A binder for this site on a bacterial mitomycin resistance protein had to cope with a largely polar, acid-rich surface. Tyrosines and a few aliphatic side chains sat among carboxylates on the helices, with a lysine-bearing loop on one side and an acidic tail on the other. Burying such groups costs water contacts that the binder must replace.

Target sequence: MNPNKVKRNNIVKLTDLPNIGKAMEQDLLLLGINKPSDLTEKNPYELYEDLCQKTGIKHDLCVLDVFISITRFMDGGEPKFWWEFTEERKRHIDDLE

Starting nanobody (VHH): QVQLQESGGGLVMTGGSLRLSCAVSGRTSDIDLFAWFRQAPGKEREFVSGMTRISGKIYSADSVKDRFTISRDKTKNTVYLQMNSLKPEDTAVYYCAAIEILEGDSYKYPEDYDYWGQGTQVTVSS

Here is the predicted structure of the unmutated complex.
Amino acid sequence: MNPNKVKRNNIVKLTDLPNIGKAMEQDLLLLGINKPSDLTEKNPYELYEDLCQKTGIKHDLCVLDVFISITRFMDGGEPKFWWEFTEERKRHIDDLE
Amino acid sequence: QVQLQESGGGLVMTGGSLRLSCAVSGRTSDIDLFAWFRQAPGKEREFVSGMTRISGKIYSADSVKDRFTISRDKTKNTVYLQMNSLKPEDTAVYYCAAIEILEGDSYKYPEDYDYWGQGTQVTVSS
């Protein structure tokens, strides 16, 4: 869902989460994330690594930024666009190379 | 694309400590996991400890899990192995290694690794 349209009191299904469409919903289901509450206390960096390992594909790092956005939101943060987390992610994994 | 160079090996007494370093050069963004292996004379290479690049998840062999700690300094592009409470059975050549695509338990198997250092000797004496 577009983050500007996300309402915390209306979160029922995965596609109600910021930045989550049908494709990302399927990725979450593959990870055993069936509902928004399954994201509480999850590490988005582990979710990304697990997705790549399960699929055998190195997914675009914007997928990691999406996982940061939804875990941050479920932990009480404001709904934000995934690209607002790109700088944080780069500092965390040290993309300075 | 990635080069690995170990250092810090040497002679140490039983019960002592040693820190190994692995300098990483080249394109580390392709790497899923960094690891240490060791090979004692007449034995096969065995997995010691590994660390995923993105989340920092750690895998360790049971024989070392309470004594050896893998870590990474991203700013220095260096992977470390801190070895404490060393025993004579820890005597081996220690290798730094890296795997591009980690699948299941592939971290355990030397044949699944894409890059290797030349090794550094650790000798634990009584």
């Amino acid at each position: 869902m577009n983050p500007n349209k996300v309402k915390r009191n209306n979160i029922v299904k995965l596609t109600d989460l910021p930045n989550i469409g049908k494709a990302m919903e399927q990725d979450l289901l593959l990870l055993g994330i069936n509902k928004p509450s399954d994201l509480t206390e999850k590490n988005p960096y582990e979710l990304y690594e697990d997705l790549c390992q399960k699929t055998g594909i190195k997914h675009d790092l914007c997928v990691l930024d999406v996982f940061i956005s939804i875990t941050r939101f479920m932990d009480g943060g404001e709904p934000k666009f995934w690209w607002e987390f790109t700088e944080e992610r780069k500092r965390h994994i040290d993309d300075l190379e | 694309q990635v080069q690995l160079q170990e250092s810090g090996g040497g002679l140490v007494m039983t019960g002592g400590s040693l820190r190994l370093s692995c300098a990483v050069s080249g394109r580390t963004s392709d790497i899923d996991l960094f690891a240490w292996f060791r090979q004692a004379p007449g034995k096969e290479r065995e997995f010691v400890s590994g660390m995923t690049r993105i989340s920092g998840k750690i895998y360790s062999a049971d024989s070392v899990k309470d004594r050896f700690t893998i870590s990474r300094d991203k700013t220095k592009n260096t992977v470390y192995l801190q070895m404490n409470s060393l025993k004579p059975e820890d005597t081996a050549v220690y290798y730094c290694a890296a795997i591009e695509i980690l699948e299941g338990d592939s971290y355990k198997y030397p044949e699944d690794y894409d890059y290797w250092g030349q090794g550094t000797q650790v000798t634990v004496s009584s």

All structures were modelled, so every effect on binding described here is a prediction rather than a measurement. Numbering is sequential along each chain, not by an antibody scheme. Mutations were always in the binder, and each round was compared with the reference, the best design up to then.

At the start, CDR2 residues T52, I54 and S55 hydrogen-bonded to target E49. I54 also lay against target Y45, Y48 and I93, and S55 against target Y45 and E46. Target K58 formed a salt bridge with binder D32 and hydrogen bonds with the backbones of binder D30 and E100. L102 in CDR3 rested on target Q53, while framework K74 and T75 reached target H92 and D94.

## Round 1: I101L/E103T

I101L/E103T, in CDR3, was predicted to be beneficial and became the reference. I101 had only grazed target K58, whereas leucine packed against it, perhaps fitting the lysine's hydrocarbon stem better. T103 kept the glutamate's faint contact with target G56, brushed target Q53 and removed a negative charge near an acidic surface. This round could not separate the two effects.

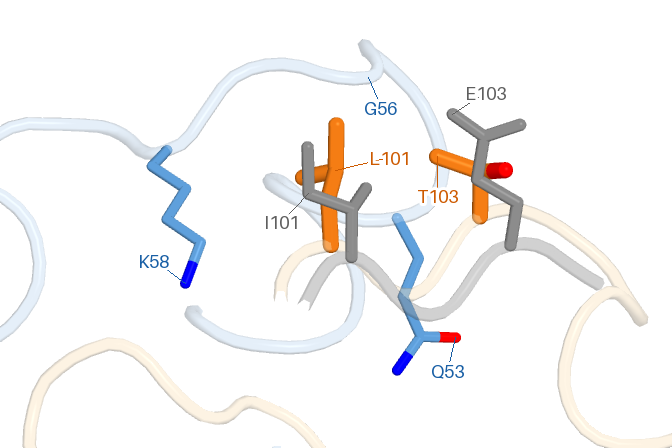
I101L/E103T near target Q53, G56 and K58, with old side chains gray, new ones orange and target residues blue. Each close-up shows one of several predicted models, with close polar atoms joined by dashes; only those that persist from model to model count as bonds in the text.

## Round 2: T103P

T103P was expected to give a weaker binder. Proline only skimmed target G56, and neighbouring E100, L101 and L102 lost their hold on target K58 and Q53, suggesting that the rigid ring distorted CDR3. New CDR1 contacts, from R27 to target E97 and T28 to target L96, did not compensate.

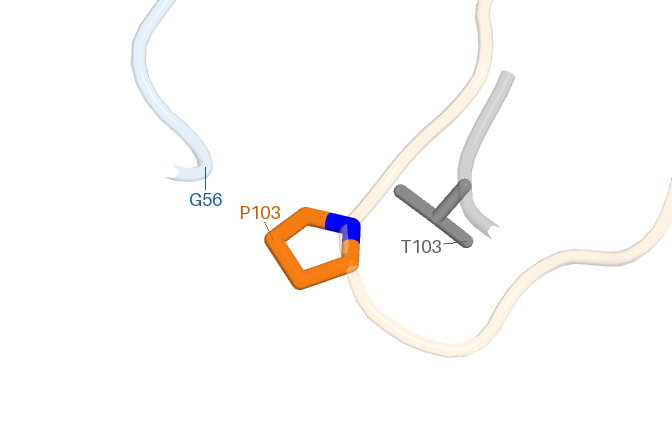
T103P beside target G56, with the old binder laid onto the new pose.

## Round 3: S55G/Y59S

The CDR2 pair S55G/Y59S was predicted to be strongly deleterious, and no reliable complex emerged. Glycine lacked the hydroxyl with which S55 had bonded to target E49, while serine removed a ring that had lightly touched target Q53. Either loss could have been responsible.

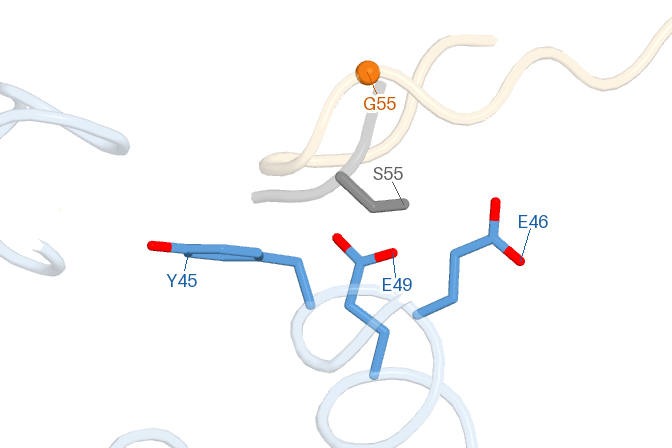
S55G near target Y45, E46 and E49, with the variant laid onto the earlier design's pose.

## Round 4: T28I

T28I, in CDR1, was predicted to be neutral and was not kept. Isoleucine turned a glancing contact with target D95 into packing, and binder S29 gained a hydrogen bond to target E97. Binder I54 lost contact with target I93, however, which may have cancelled the gains.

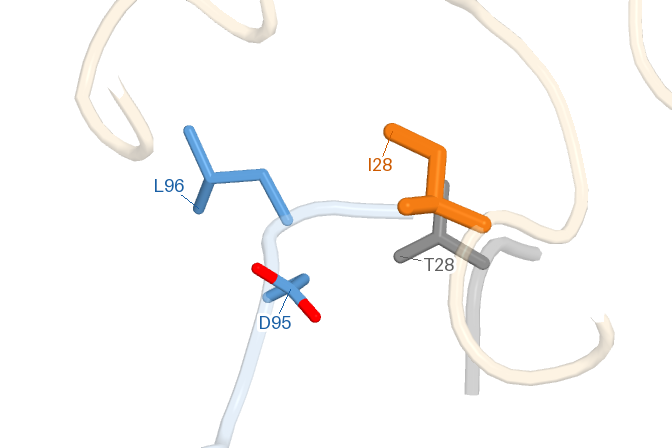
T28I beside target D95 and L96.

## Round 5: S55K

S55K was expected to make a much weaker binder. The model could no longer place the nanobody with confidence. Lysine might seem suited to target E46 and E49, but serine had sat snugly against target Y45 and E46 while bonding to E49. A long chain probably could not reproduce that close fit.

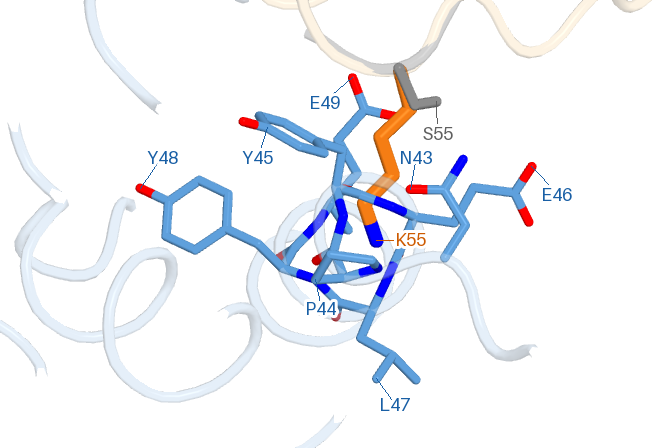
S55K near target Y45, E46, E49 and their neighbours, with the variant laid onto the earlier design's pose.

## Round 6: T52H/I54H

T52H/I54H was predicted to be very harmful, leaving no dependable pose. It replaced both the threonine bonded to target E49 and the isoleucine nestled among target Y45, Y48 and I93. Imidazole rings may have been too bulky for the first site or too polar for the second.

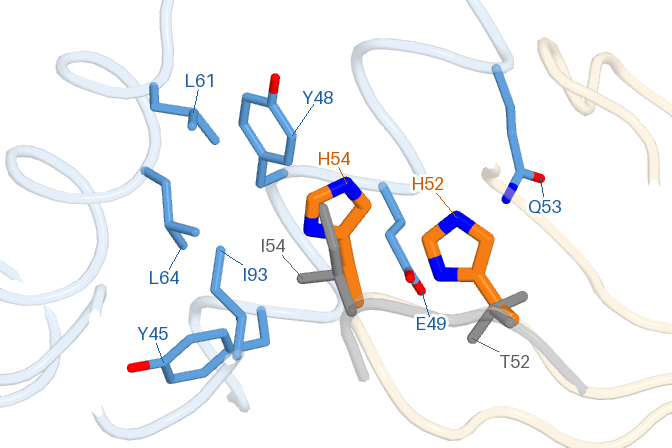
T52H/I54H near target Y45, Y48, E49, Q53 and I93, with the variant laid onto the earlier design's pose.

## Round 7: I99R

I99R, in CDR3, was predicted to be helpful and was carried forward. Neither side chain made a steady contact with the target. Elsewhere, binder G104 gained a backbone-to-backbone hydrogen bond with target Q53, and binder R27 packed against target E97. The effect was presumably indirect, through loop shape or added positive charge near an acidic protein.

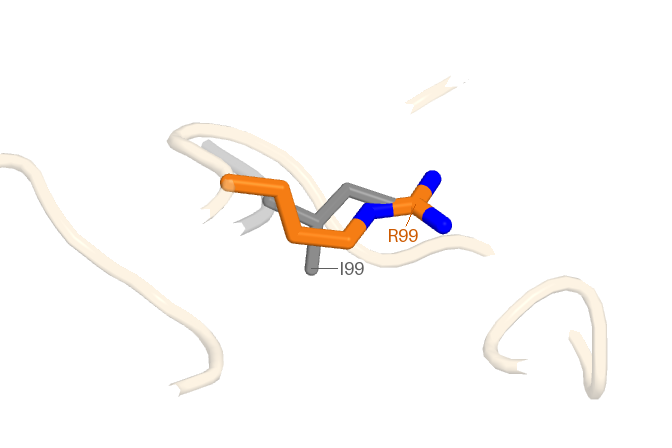
I99R, with no target residue close enough to be drawn.

## Round 8: Y59G

Y59G on its own was predicted to be strongly deleterious. The tyrosine's slight contact with target Q53 vanished, the pose shifted, and binder R27 and R53 came away from target E97 and D95. So small a direct contact hardly explained the result. The ring may have braced CDR2, which would also fit round 3.

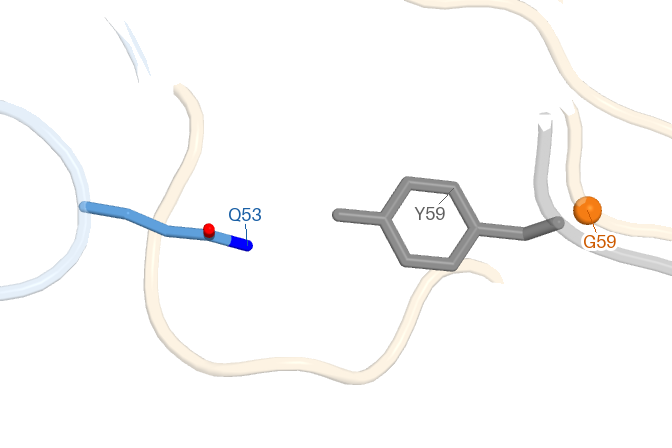
Y59G near target Q53.

## Round 9: R27L

With R27L, the nanobody was expected to be a weaker binder. Arginine had rested on target E97, whereas leucine settled on target L96 and the pose moved. Target K58 exchanged its salt bridge with binder D32 for one with D30, and binder R53 left target D95. Despite new contacts from binder S29, the hydrophobic pairing seemed a poor trade for the original arrangement.

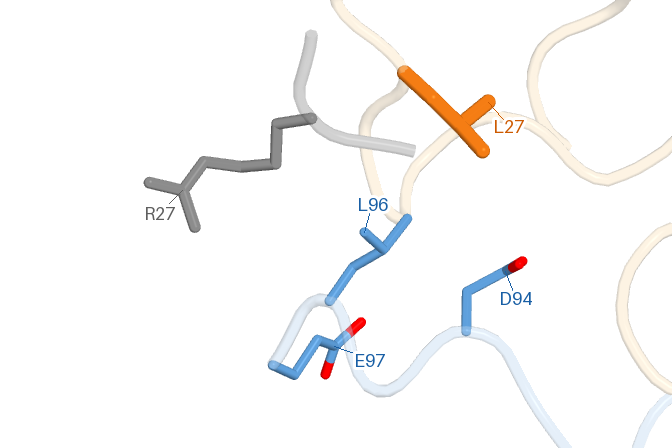
R27L near target D94, L96 and E97.

## Round 10: L102Y

L102Y was predicted to be harmful. Tyrosine still packed against target Q53, but binder G104 lost its backbone bond to that residue and binder I54 lost contact with target Y48. The larger ring apparently held its place at its neighbours' expense.

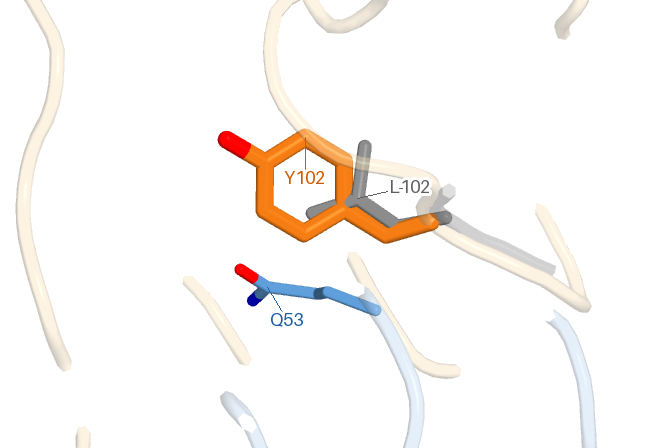
L102Y beside target Q53.

## Round 11: L101I

L101I, which restored the starting residue, was predicted to be deleterious. Isoleucine also packed against target K58 here, yet the bond between binder G104 and target Q53 disappeared, as did binder R53's packing on target D95. Branching close to the backbone may have suited CDR3 less well. The result suggested that leucine had contributed in round 1.

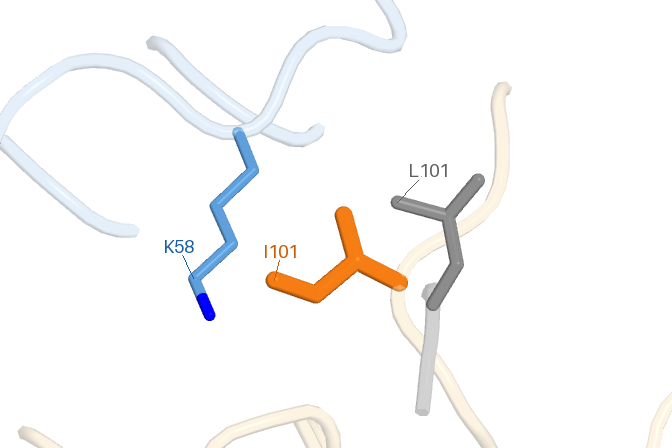
L101I beside target K58.

## Round 12: S29Y/L101G

S29Y/L101G was expected to yield a weaker binder. Tyrosine gave up serine's hydrogen bond to target E97 for faint contacts with target K58, D95 and L96. Glycine removed the packing on target K58, which also lost its bond to binder E100, and binder R27 and R53 slipped off the target's tail. Neither mutation could be blamed separately.

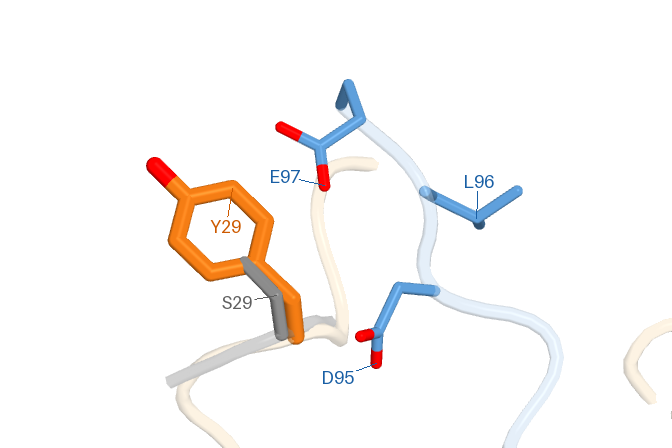
S29Y near target D95, L96 and E97.

## Round 13: G26K/K57P

G26K/K57P was predicted to be highly deleterious, and the nanobody found no convincing placement. G26 in CDR1 had only brushed target L96, and K57 in CDR2 target E49 and D50. Those contacts explained little, but replacing a glycine or introducing a proline could each have strained a loop.

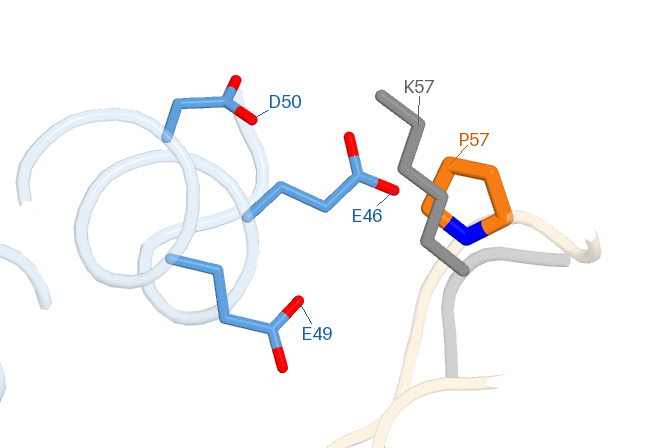
K57P near target E46, E49 and D50, with the variant laid onto the earlier design's pose.

## Round 14: T52I

A much weaker binder was expected from T52I, for which no trustworthy pose was obtained. Threonine had both packed against target E49 and hydrogen-bonded to it. Isoleucine kept the branching but added bulk and lacked the hydroxyl. Together with round 6, this pointed to a need for a small hydrogen-bond donor.

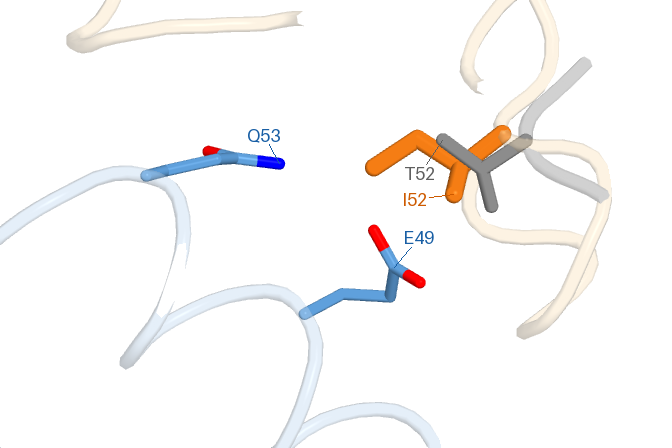
T52I near target E49 and Q53.

## Round 15: T103G

T103G was predicted to be harmful. Threonine's light contacts with target Q53 and G56 were lost, with no other notable change. Since proline had also fared worse, threonine may have supported a CDR3 shape that neither a very flexible nor a very constrained backbone maintained.

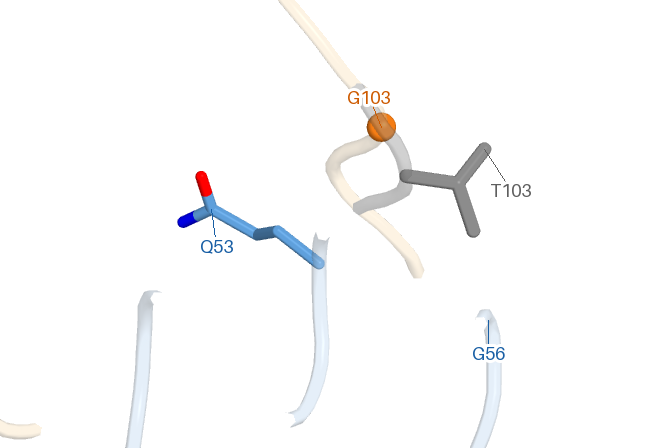
T103G near target Q53 and G56.

## Round 16: G104Q

G104Q, in CDR3, was expected to be a stronger binder and became the reference. Glutamine made the same backbone-to-backbone hydrogen bond to target Q53 as glycine, so the contacts did not account for the gain. Replacing glycine may have steadied the loop in its bound shape.

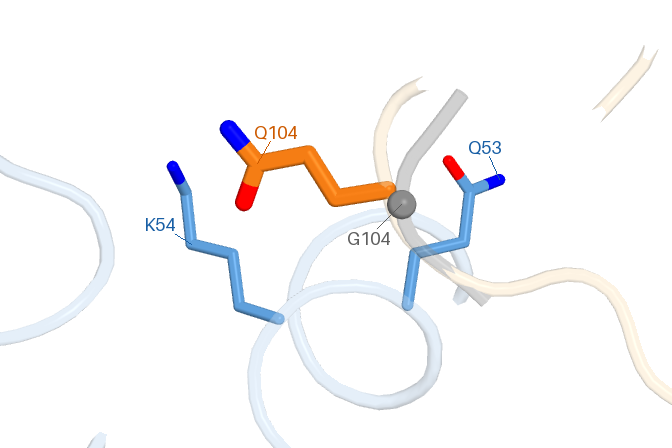
G104Q near target Q53 and K54.

## Round 17: L102Y

L102Y, now in the Q104 background, was predicted to be very harmful. Tyrosine hardly reached target Q53, where leucine had packed, and binder Q104 lost its backbone bond there. Added packing of binder K74 on target D94 did not offset this. As in round 10, the ring seemed incompatible with that bond.

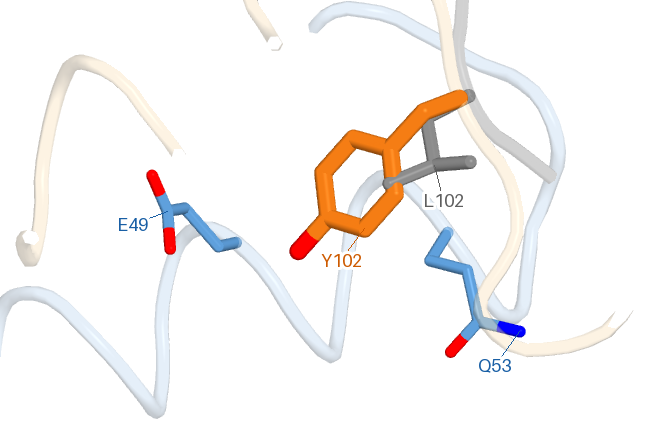
L102Y near target E49 and Q53.

## Round 18: S29V

S29V was predicted to be harmless but no improvement, so the reference stood. In this background serine only grazed target D95 and E97. Valine packed against target L96 and E97 and formed a backbone bond with L96. As in round 4, extra CDR1 contact with the tail brought no clear benefit.

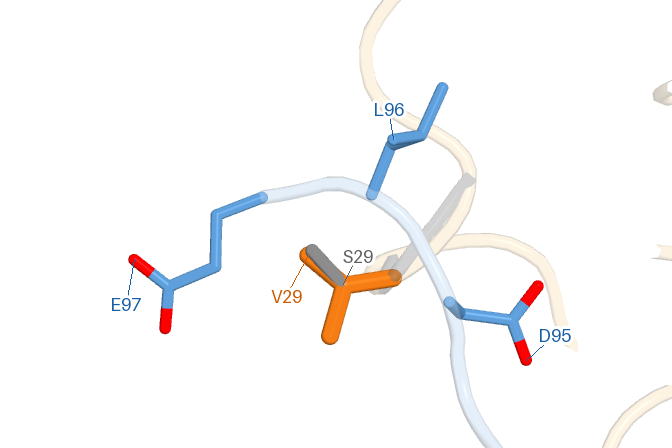
S29V near target D95, L96 and E97.

## Round 19: L102E

L102E was predicted to be strongly deleterious. Leucine's packing on target Q53 gave way to a backbone hydrogen bond, and binder T52 stopped packing against target E49. Target K58 again switched its salt bridge from binder D32 to D30, while binder L101 reached target C52. A carboxylate probably suited this spot poorly, with acidic target residues nearby.

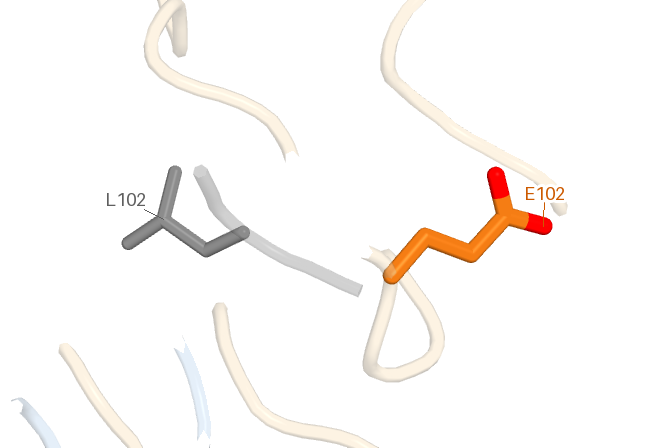
L102E, with the old binder laid onto the new pose and no target residue close enough to be drawn.

## Final design and site preferences

The best design came from round 16 and carried I99R/I101L/E103T/G104Q, all in CDR3. It was expected to be a much stronger binder than the start, and its interface was modelled with confidence.

Final sequence: QVQLQESGGGLVMTGGSLRLSCAVSGRTSDIDLFAWFRQAPGKEREFVSGMTRISGKIYSADSVKDRFTISRDKTKNTVYLQMNSLKPEDTAVYYCAARELLTQDSYKYPEDYDYWGQGTQVTVSS

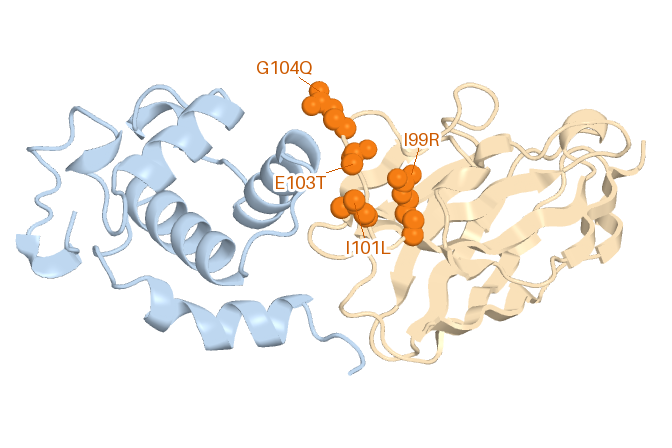
The final complex, with the target pale blue, the binder pale orange and side chains that differ from the start as orange spheres.

The predictions favored keeping CDR2 intact, with small hydroxyl side chains at binder positions 52 and 55 for target E49 and isoleucine at 54 against target Y45, Y48 and I93. Binder Y59 mattered despite its slight contact. Target K58 was best served by binder D32's salt bridge, the backbones of D30 and E100, and leucine at 101. At target Q53, the models preferred leucine at 102 and a backbone bond from glutamine at 104, with T103 and R99 probably helping indirectly. Basic binder residues lined the target's end, where R53 and R72 formed salt bridges with target D95 and K74 bonded to the backbone of target H92.

The predictions argued against larger side chains at binder 52 or 55, tyrosine or glutamate at 102, glycine or proline at 103, and replacing R27 with leucine. Extra hydrophobic packing on the target's tail from positions 28 or 29 offered no predicted gain.